Researcher: The site on this HTH araC/xylS-type domain-containing protein mixes serines and opposing charges with a few nonpolar side chains. A binder has to cover the greasy parts while replacing the water that the polar groups give up.

The target sequence is MSTLYIKNMVCDRCKMAVSQTLQQVGLHPQKVELGEVSIEEDPSSVQLSTLRTALKELGFELLDDRRQQTIDHIKSALIRLVHYHDNQSSTNLSDYLSSELRQDYSALSKLFSEVEGKTIERYYIELRIERVKEFIRYDELTLTQIALRMNYSSVAYLSSQFKSVTGMTPSQFKGMKDNLRTSLDEL

The starting minibinder, 67 residues long, is MTEDERFARWLFEQYLRRFLRSARRAGLSPAEARRQFRLRLGDFLFQLPALEADRRENGPRPPDEYF

Structure prediction before any mutation:
């Protein structure tokens, strides 16, 4: 039983591609989450080399550094919070991450800022705003409904933070073409 | 001094206090503490307009909800 940490695995289509690649290498995925995969085997060095090459061709990266693995674990946990839980956790961000990674938040925060050059909190805000952009482009929810869905304290808060991140209001963003949307793999 | 200025000052003091406590617990070197402080100050300034807008519309929140 092994856990693999995979950079750039940030969407549901990515889960399918990674799972197929693992099977092609002869590995059996048990649990495939964004950025993290459990497999039944302890893969051989040949299997790992083959997997690393195959994943890289698809735009993914198999991590081989404990520190980088922790960073991507943090990122995957935050992506899960934003995308699958709709930010509905009853615990604050530090408690959520401490629980998910079983490490002190202070240690995670120090490591993340050293490696990424930005704070966990700033990264989380950027992820939430990317999700808001998706909701705006789907055009199925009002800004009030998006704020409630994303657990923002108010529309005023969401609008101001959206402008701080993107440089424009949500209304201005809705009036533009979708090509300004930031890919999650570029965060 | 305006209400926005009083709020920003109060909030900065809370943010600074939390940062200093966190840095002490983490045992940061002076160089690391300075680097972390610059990032945290940047985060504070980045978030401040949204927090001010929220306070103006919905009133002040319990202090622990800002962190």
């Amino acid at each position: 039983m092994s856990t693999l940490y995979i950079k750039n695995m940030v969407c549901d289509r990515c889960k399918m591609a990674v799972s197929q690649t693992l099977q092609q290498v002869g590995l059996h995925p048990q649990k495939v989450e964004l950025g993290e995969v459990s497999i039944e085997e302890d893969p051989s060095s040949v299997q790992l080399s083959t997997l690393r090459t195959a994943l890289k061709e698809l735009g993914f990266e198999l991590l081989d550094d404990r520190r980088q693995q922790t960073i991507d674990h943090i990122k995957s946990a935050l992506i899960r919070l934003v995308h699958y839980h709709d930010n509905q956790s009853s615990t604050n961000l530090s408690d959520y991450l401490s629980s998910e990674l079983r490490q002190d938040y202070s240690a995670l925060s120090k490591l993340f800022s050293e490696v990424e050059g930005k704070t966990i909190e700033r990264y989380y805000i950027e992820l939430r705003i990317e999700r808001v952009k998706e909701f705006i482009r789907y055009d199925e929810l009002t800004l009030t409904q998006i704020a409630l869905r994303m657990n923002y304290s108010s529309v005023a808060y969401l609008s101001s933070q959206f402008k701080s991140v993107t440089g424009m209001t949500p209304s201005q963003f809705k009036g533009m073409k979708d090509n300004l949307r930031t890919s999650l793999d570029e965060l | 001094m305006t209400e926005d200025e009083r709020f920003a000052r109060w909030l900065f003091e809370q943010y600074l206090r939390r940062f200093l406590r966190s840095a002490r617990r983490a045992g940061l070197s002076p160089a690391e503490a300075r680097r972390q402080f610059r990032l945290r100050l940047g985060d504070f300034l980045f978030q401040l307009p949204a927090l001010e807008a929220d306070r103006r519309e919905n009133g002040p929140r319990p202090p622990d909800e800002y962190f």

Modeller: All structures and binding outcomes here are computed, not measured. The binder's second helix lies along the site, running from target K110, past E121, R122 and I125, to Y157. Each variant is compared with the baseline, the best design so far.

Researcher: Does Q36→E + Q47→N + L51→W in the binder improve predicted binding over the start?

Modeller: Yes, greatly, and this becomes the baseline. All three sit in helix 2. E36 keeps the hydrogen bond to target S113, N47 largely withdraws from target I125, and W51 offers target Y157 an aromatic face in place of leucine. Elsewhere, binder R35 gains a salt bridge to target E114 and binder F46 a backbone hydrogen bond to target S164, while binder S22 loses its bond to target S106. No single change can take the credit.

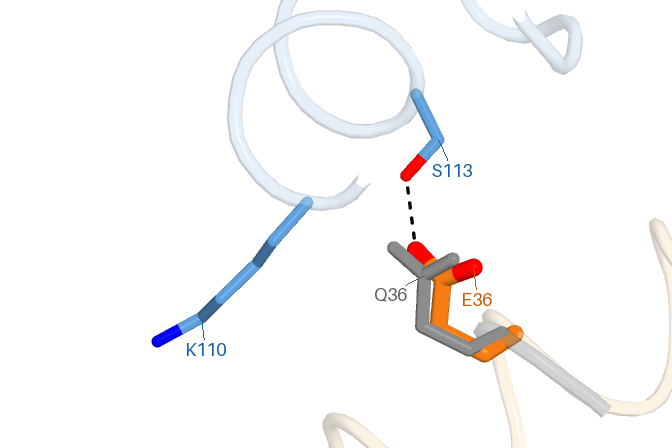
Q36→E beside target K110 and S113, with the old side chain gray, the new one orange and target residues blue. Only one of the repeated predictions is pictured each time, with dashes for its possible hydrogen bonds; the text goes by what most predictions agree on, which may be fewer bonds.

Researcher: Does G42→Y + F46→H + W51→F raise, lower or preserve predicted binding?

Modeller: It lowers it sharply, leaving no reliable pose. In the baseline, F46 nestles among target R122, I125, S164 and V165, and histidine is smaller and more polar. Tyrosine adds bulk where G42 grazes target R122, and F51 offers target Y157 a smaller ring. Any of these could contribute.

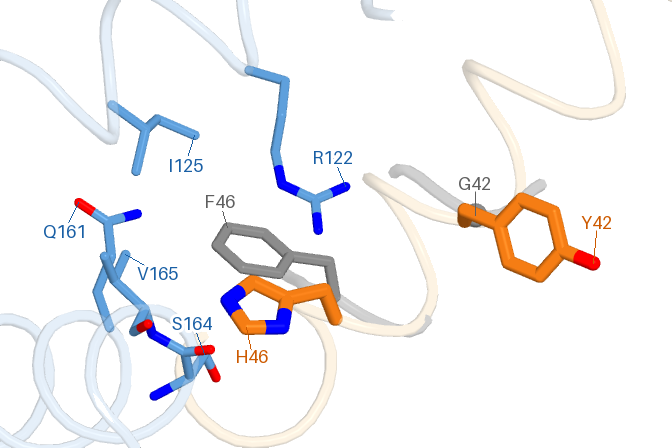
F46→H and G42→Y laid onto the baseline pose, with target R122, I125, Q161, S164 and V165.

Researcher: Up, down or flat: predicted binding after D43→R + N47→L?

Modeller: Far down, with no dependable placement. Binder D43 hydrogen-bonds to target T119 and forms a salt bridge with target R122, despite target E121 nearby. Arginine would set positive against positive at R122. That seems likelier to hurt than leucine at the lightly engaged position 47, though the two are not separated.

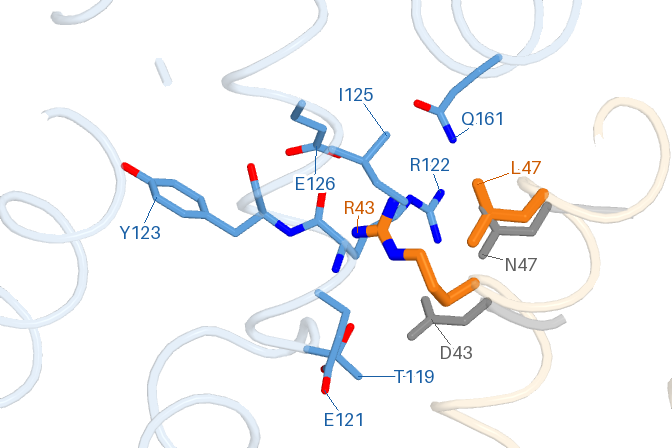
D43→R and N47→L laid onto the baseline pose, near target T119, E121, R122 and I125.

Researcher: Is E32→D + G42→Y + D43→Y expected to make the binder stickier?

Modeller: No, much less sticky, and its position becomes uncertain. Aspartate shortens the reach of binder E32, which pairs with target K110. The tyrosines put adjacent rings near target R122 and remove the acid that pairs with it. Both crowding and lost charge pairing are plausible.

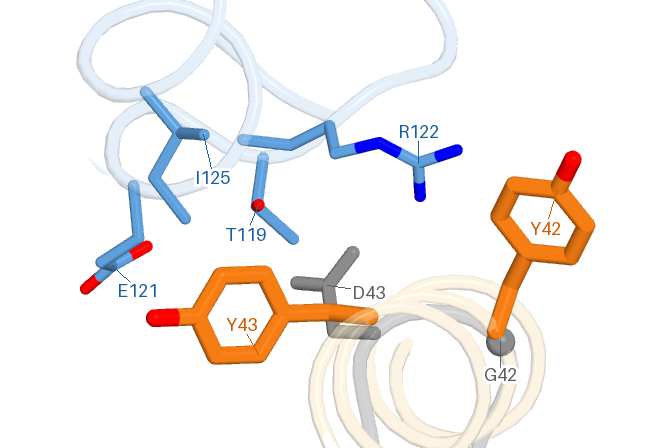
D43→Y and G42→Y laid onto the baseline pose, with target T119, E121, R122 and I125.

Researcher: How does R40→A alone change predicted affinity?

Modeller: It probably lowers it a great deal, as no convincing complex remains. R40, in helix 2, hydrogen-bonds to target S109, rests against T119 and forms a salt bridge with E121. Alanine has neither the reach nor the charge, so this lone change suggests that the arginine is an anchor.

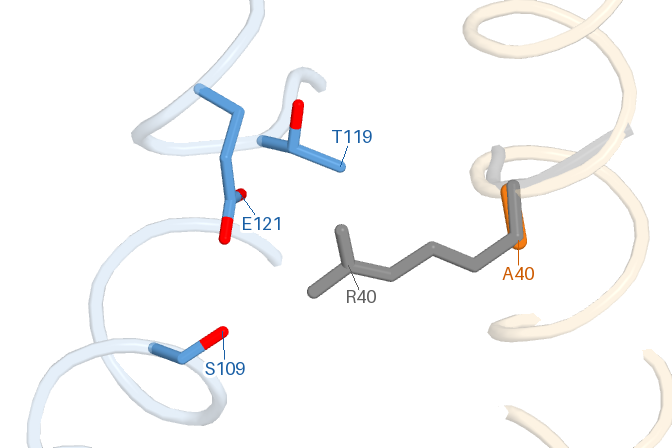
R40→A laid onto the baseline pose, with target S109, T119 and E121.

Researcher: Does D54→N + E57→S improve predicted binding?

Modeller: No, it declines steeply, and the pose is unresolved. Late in helix 2, D54 hydrogen-bonds to target S153 and leans on Y157, while binder E57 bonds to target S154. The changes remove both negative charges and shorten residue 57, which may loosen this end of the helix.

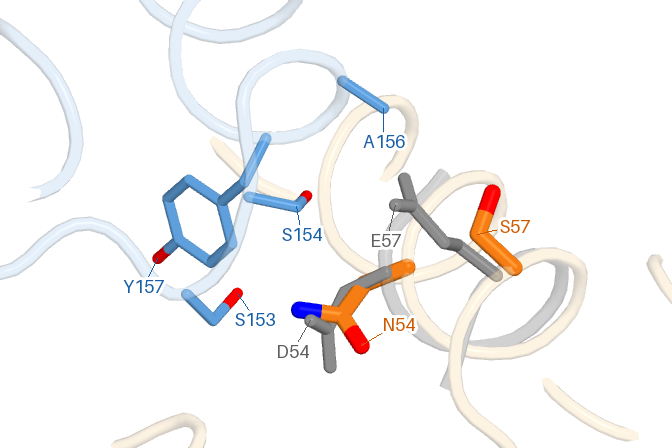
D54→N and E57→S laid onto the baseline pose, with target S153, S154, A156 and Y157.

Researcher: Does D54→N + R61→E raise, lower or preserve predicted binding?

Modeller: It preserves it, and the baseline stays. N54 still touches target Y157 and moves its hydrogen bond from target S153 to S154. Loop residue 61 loses its faint contact with target S153. Binder E57 now merely touches target S154, while binder N58 and E65 gain hydrogen bonds. Asparagine is therefore tolerable here, which casts suspicion on E57→S in the previous variant, unless R61→E compensates.

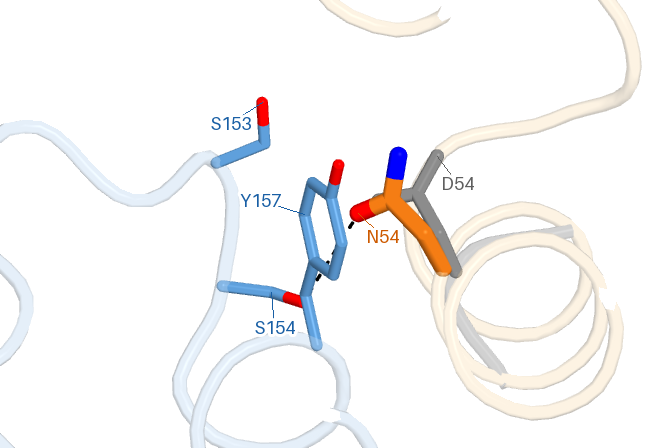
D54→N with target S153, S154 and Y157.

Researcher: Up, down or flat: predicted binding after E36→Y + F46→E + N58→Y?

Modeller: Down by a wide margin, without a trustworthy pose. Glutamate at 46 would bring a charge against target I125 and V165, a likely penalty. Rings also replace E36, which bonds to target S113, and N58, which skims target S153 and S154, so the blame may be shared.

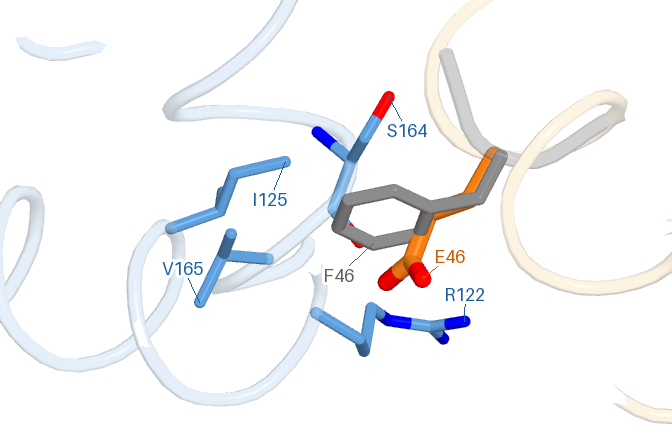
F46→E laid onto the baseline pose, with target R122, I125, S164 and V165.

Researcher: Is L28→F + P62→M expected to make the binder stickier?

Modeller: Yes, stickier, and both carry forward. In the loop between the helices, F28 lies against target K110 as leucine does, and a flat ring may suit the lysine's hydrocarbon stem. Neither proline nor methionine at 62 holds a lasting target contact. Binder S22 and R25 engage the target around S106, while binder R35 loses its salt bridge. Either change could be responsible.

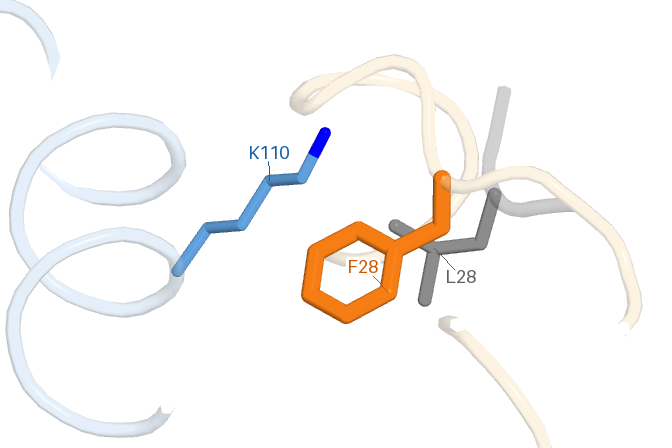
L28→F beside target K110.

Researcher: How does F46→L change predicted affinity?

Modeller: It probably lowers it drastically, and the binder finds no settled position. Leucine is still nonpolar, so greasiness alone seems insufficient. The broad phenyl ring presumably fills the space among target R122, I125, S164 and V165 in a way a smaller, branched chain cannot.

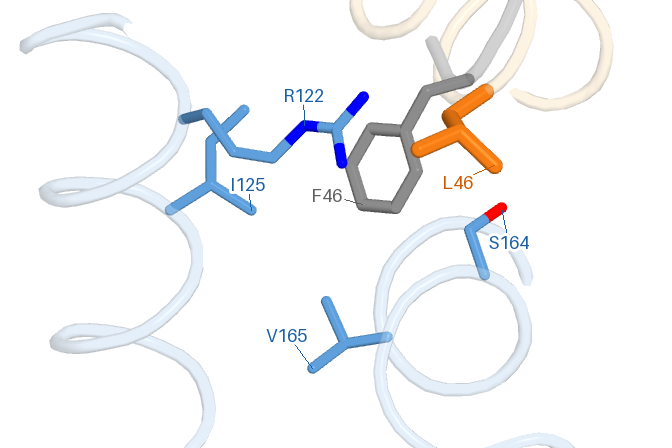
F46→L laid onto the baseline pose, with target R122, I125, S164 and V165.

Researcher: Does A50→Y + N58→Q improve predicted binding?

Modeller: No, it declines heavily, with no credible pose. A50 in helix 2 sits close against target Y157 and Q161, its backbone bonded to target S160. Tyrosine probably cannot fit there. N58 only brushes target S153, making it the lesser suspect.

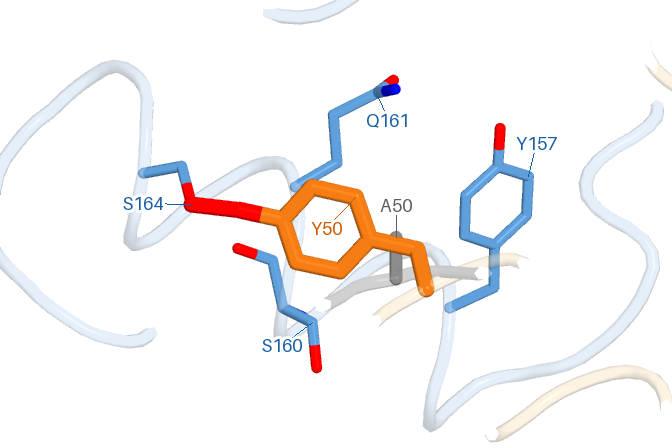
A50→Y with target Y157, S160, Q161 and S164.

Researcher: Does F28→Y + E32→K raise, lower or preserve predicted binding?

Modeller: It lowers it severely, and the docking becomes unreliable. Both binder positions meet target K110. Lysine at 32 would turn a salt bridge into repulsion, apparently not repaid by any attraction to target E114. The effect of the added hydroxyl at 28 cannot be separated out.

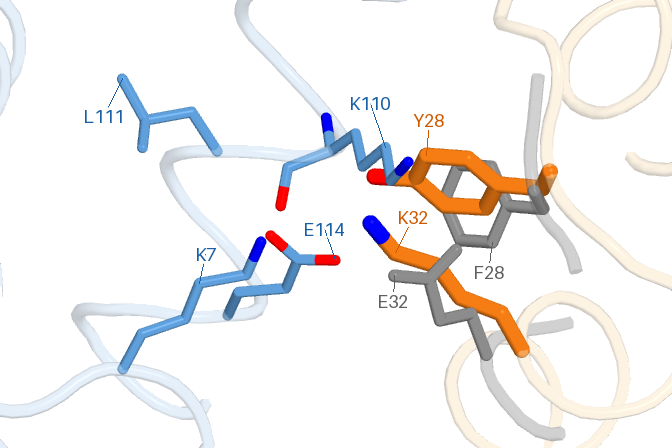
E32→K and F28→Y laid onto the baseline pose, with target K7, K110, L111 and E114.

Researcher: Up, down or flat: predicted binding after E65→L?

Modeller: Up, giving a new baseline. Neither side chain at this tail position stays in touch with the target, so the effect looks indirect. Binder Y66 gains contact with target N92 and L93, and binder L39 with target S113, while binder S22 and R25 let go. Removing the charge may help the tail settle differently.

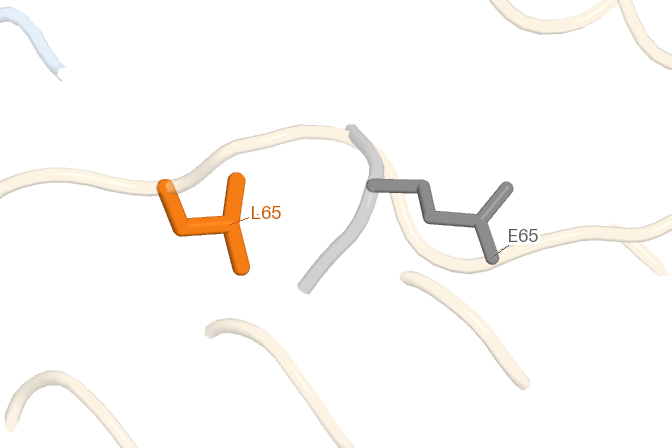
E65→L with the old binder laid onto the new pose, and no target residue near enough to draw.

Researcher: Is E32→W + F46→W + Y66→S expected to make the binder stickier?

Modeller: No, less sticky, though it still docks. W32 lies against target K110 and E114 but forfeits the salt bridge. W46 keeps the phenylalanine's partners and also reaches target E126. S66 loses target N92 and S94, and binder F67 loses its backbone bond to target S106. Those losses may outweigh the added contact, but tryptophan at 46 is not judged alone.

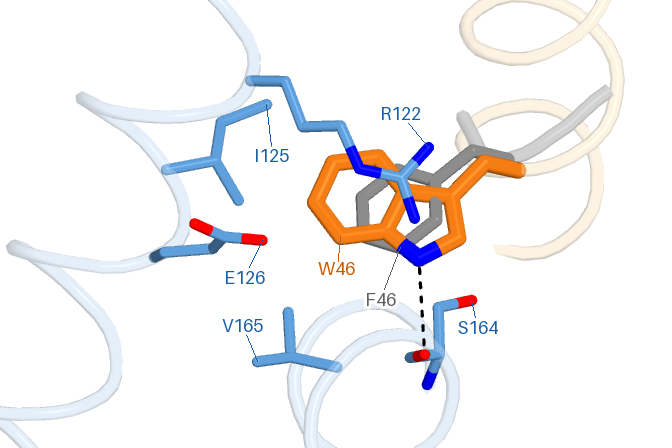
F46→W with target R122, I125, E126, S164 and V165.

Researcher: How does F28→W change predicted affinity?

Modeller: It probably leaves it about the same, so F28 stays. Either ring rests on target K110, and the larger one finds no new partner. Phenylalanine seems to cover what is useful there.

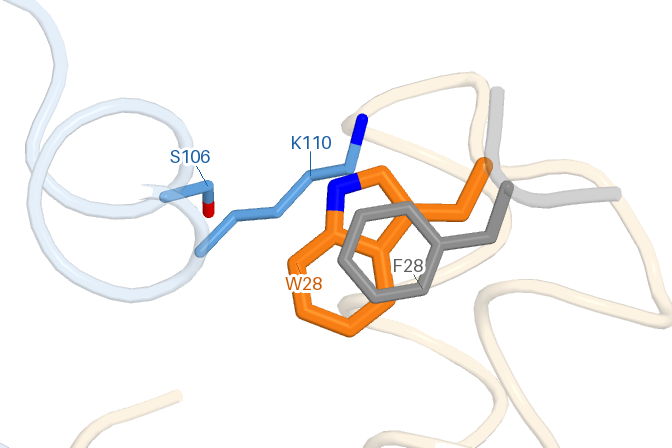
F28→W with target S106 and K110.

Researcher: Does A26→R + N58→T + F67→Y improve predicted binding?

Modeller: No, it declines. R26 in helix 1 makes fuller contact with target S106, and T58 remains marginal. The terminal Y67 touches target Y105, whereas F67 bonds through its backbone to target S106. Hydrogen bonds form to target S154 and S160, but binder L39 leaves target S113 and G117, and binder R40 slips off target T119. The helix may be shifting at the expense of its middle.

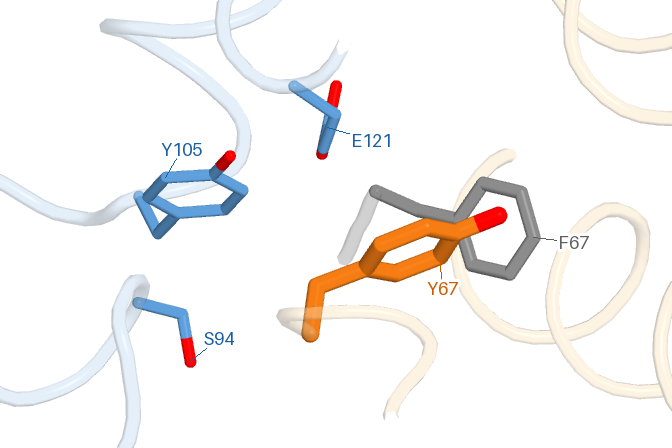
F67→Y with the old binder laid onto the new pose, near target S94, Y105 and E121.

Researcher: Does F46→D raise, lower or preserve predicted binding?

Modeller: It lowers it greatly, leaving no well-defined complex. Aspartate could in principle pair with target R122, but it is short and charged, a poor cover for target I125 and V165. Of the residues tried at 46, only phenylalanine and tryptophan appear in docked designs, which points to a need for a large aromatic ring.

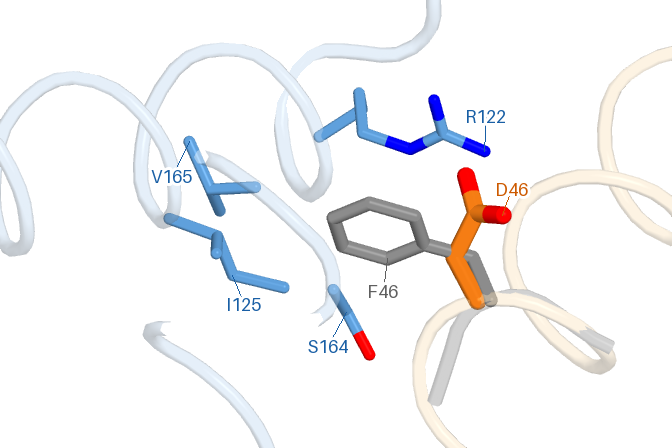
F46→D laid onto the baseline pose, with target R122, I125, S164 and V165.

Researcher: Which design comes out best overall?

Modeller: The one carrying L28→F + Q36→E + Q47→N + L51→W + P62→M + E65→L. It is predicted to bind far better than the start, with a confidently modelled interface.

Its sequence is MTEDERFARWLFEQYLRRFLRSARRAGFSPAEARREFRLRLGDFLFNLPAWEADRRENGPRMPDLYF

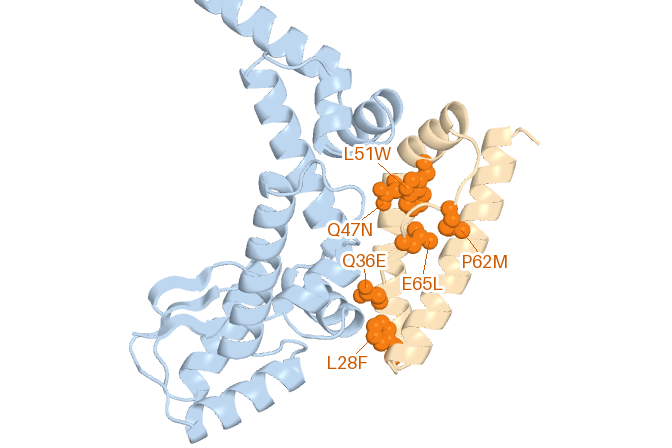
The final complex, with the target pale blue, the binder pale orange and side chains that differ from the start as orange spheres.

Researcher: What does this target want from a binder?

Modeller: The predictions favor a helix with phenylalanine at 46, against target I125 and V165, and arginine at 40, facing target S109 and E121. Single changes support both. Combined changes suggest keeping acids at 32 and 43 for target K110 and R122, small residues at 42 and 50, and hydrogen-bonding side chains at 54 and 57 near target S153 and S154.

Around that core, the favored design has E36 at target S113, aromatic rings at binder 28, 51 and 66 against target K110, Y157 and Y105 respectively, and leucine at 65, which appears to help indirectly. The predictions argue against shrinking or charging residue 46, truncating R40, reversing the paired charges, or adding bulk where the helix already lies close to the target.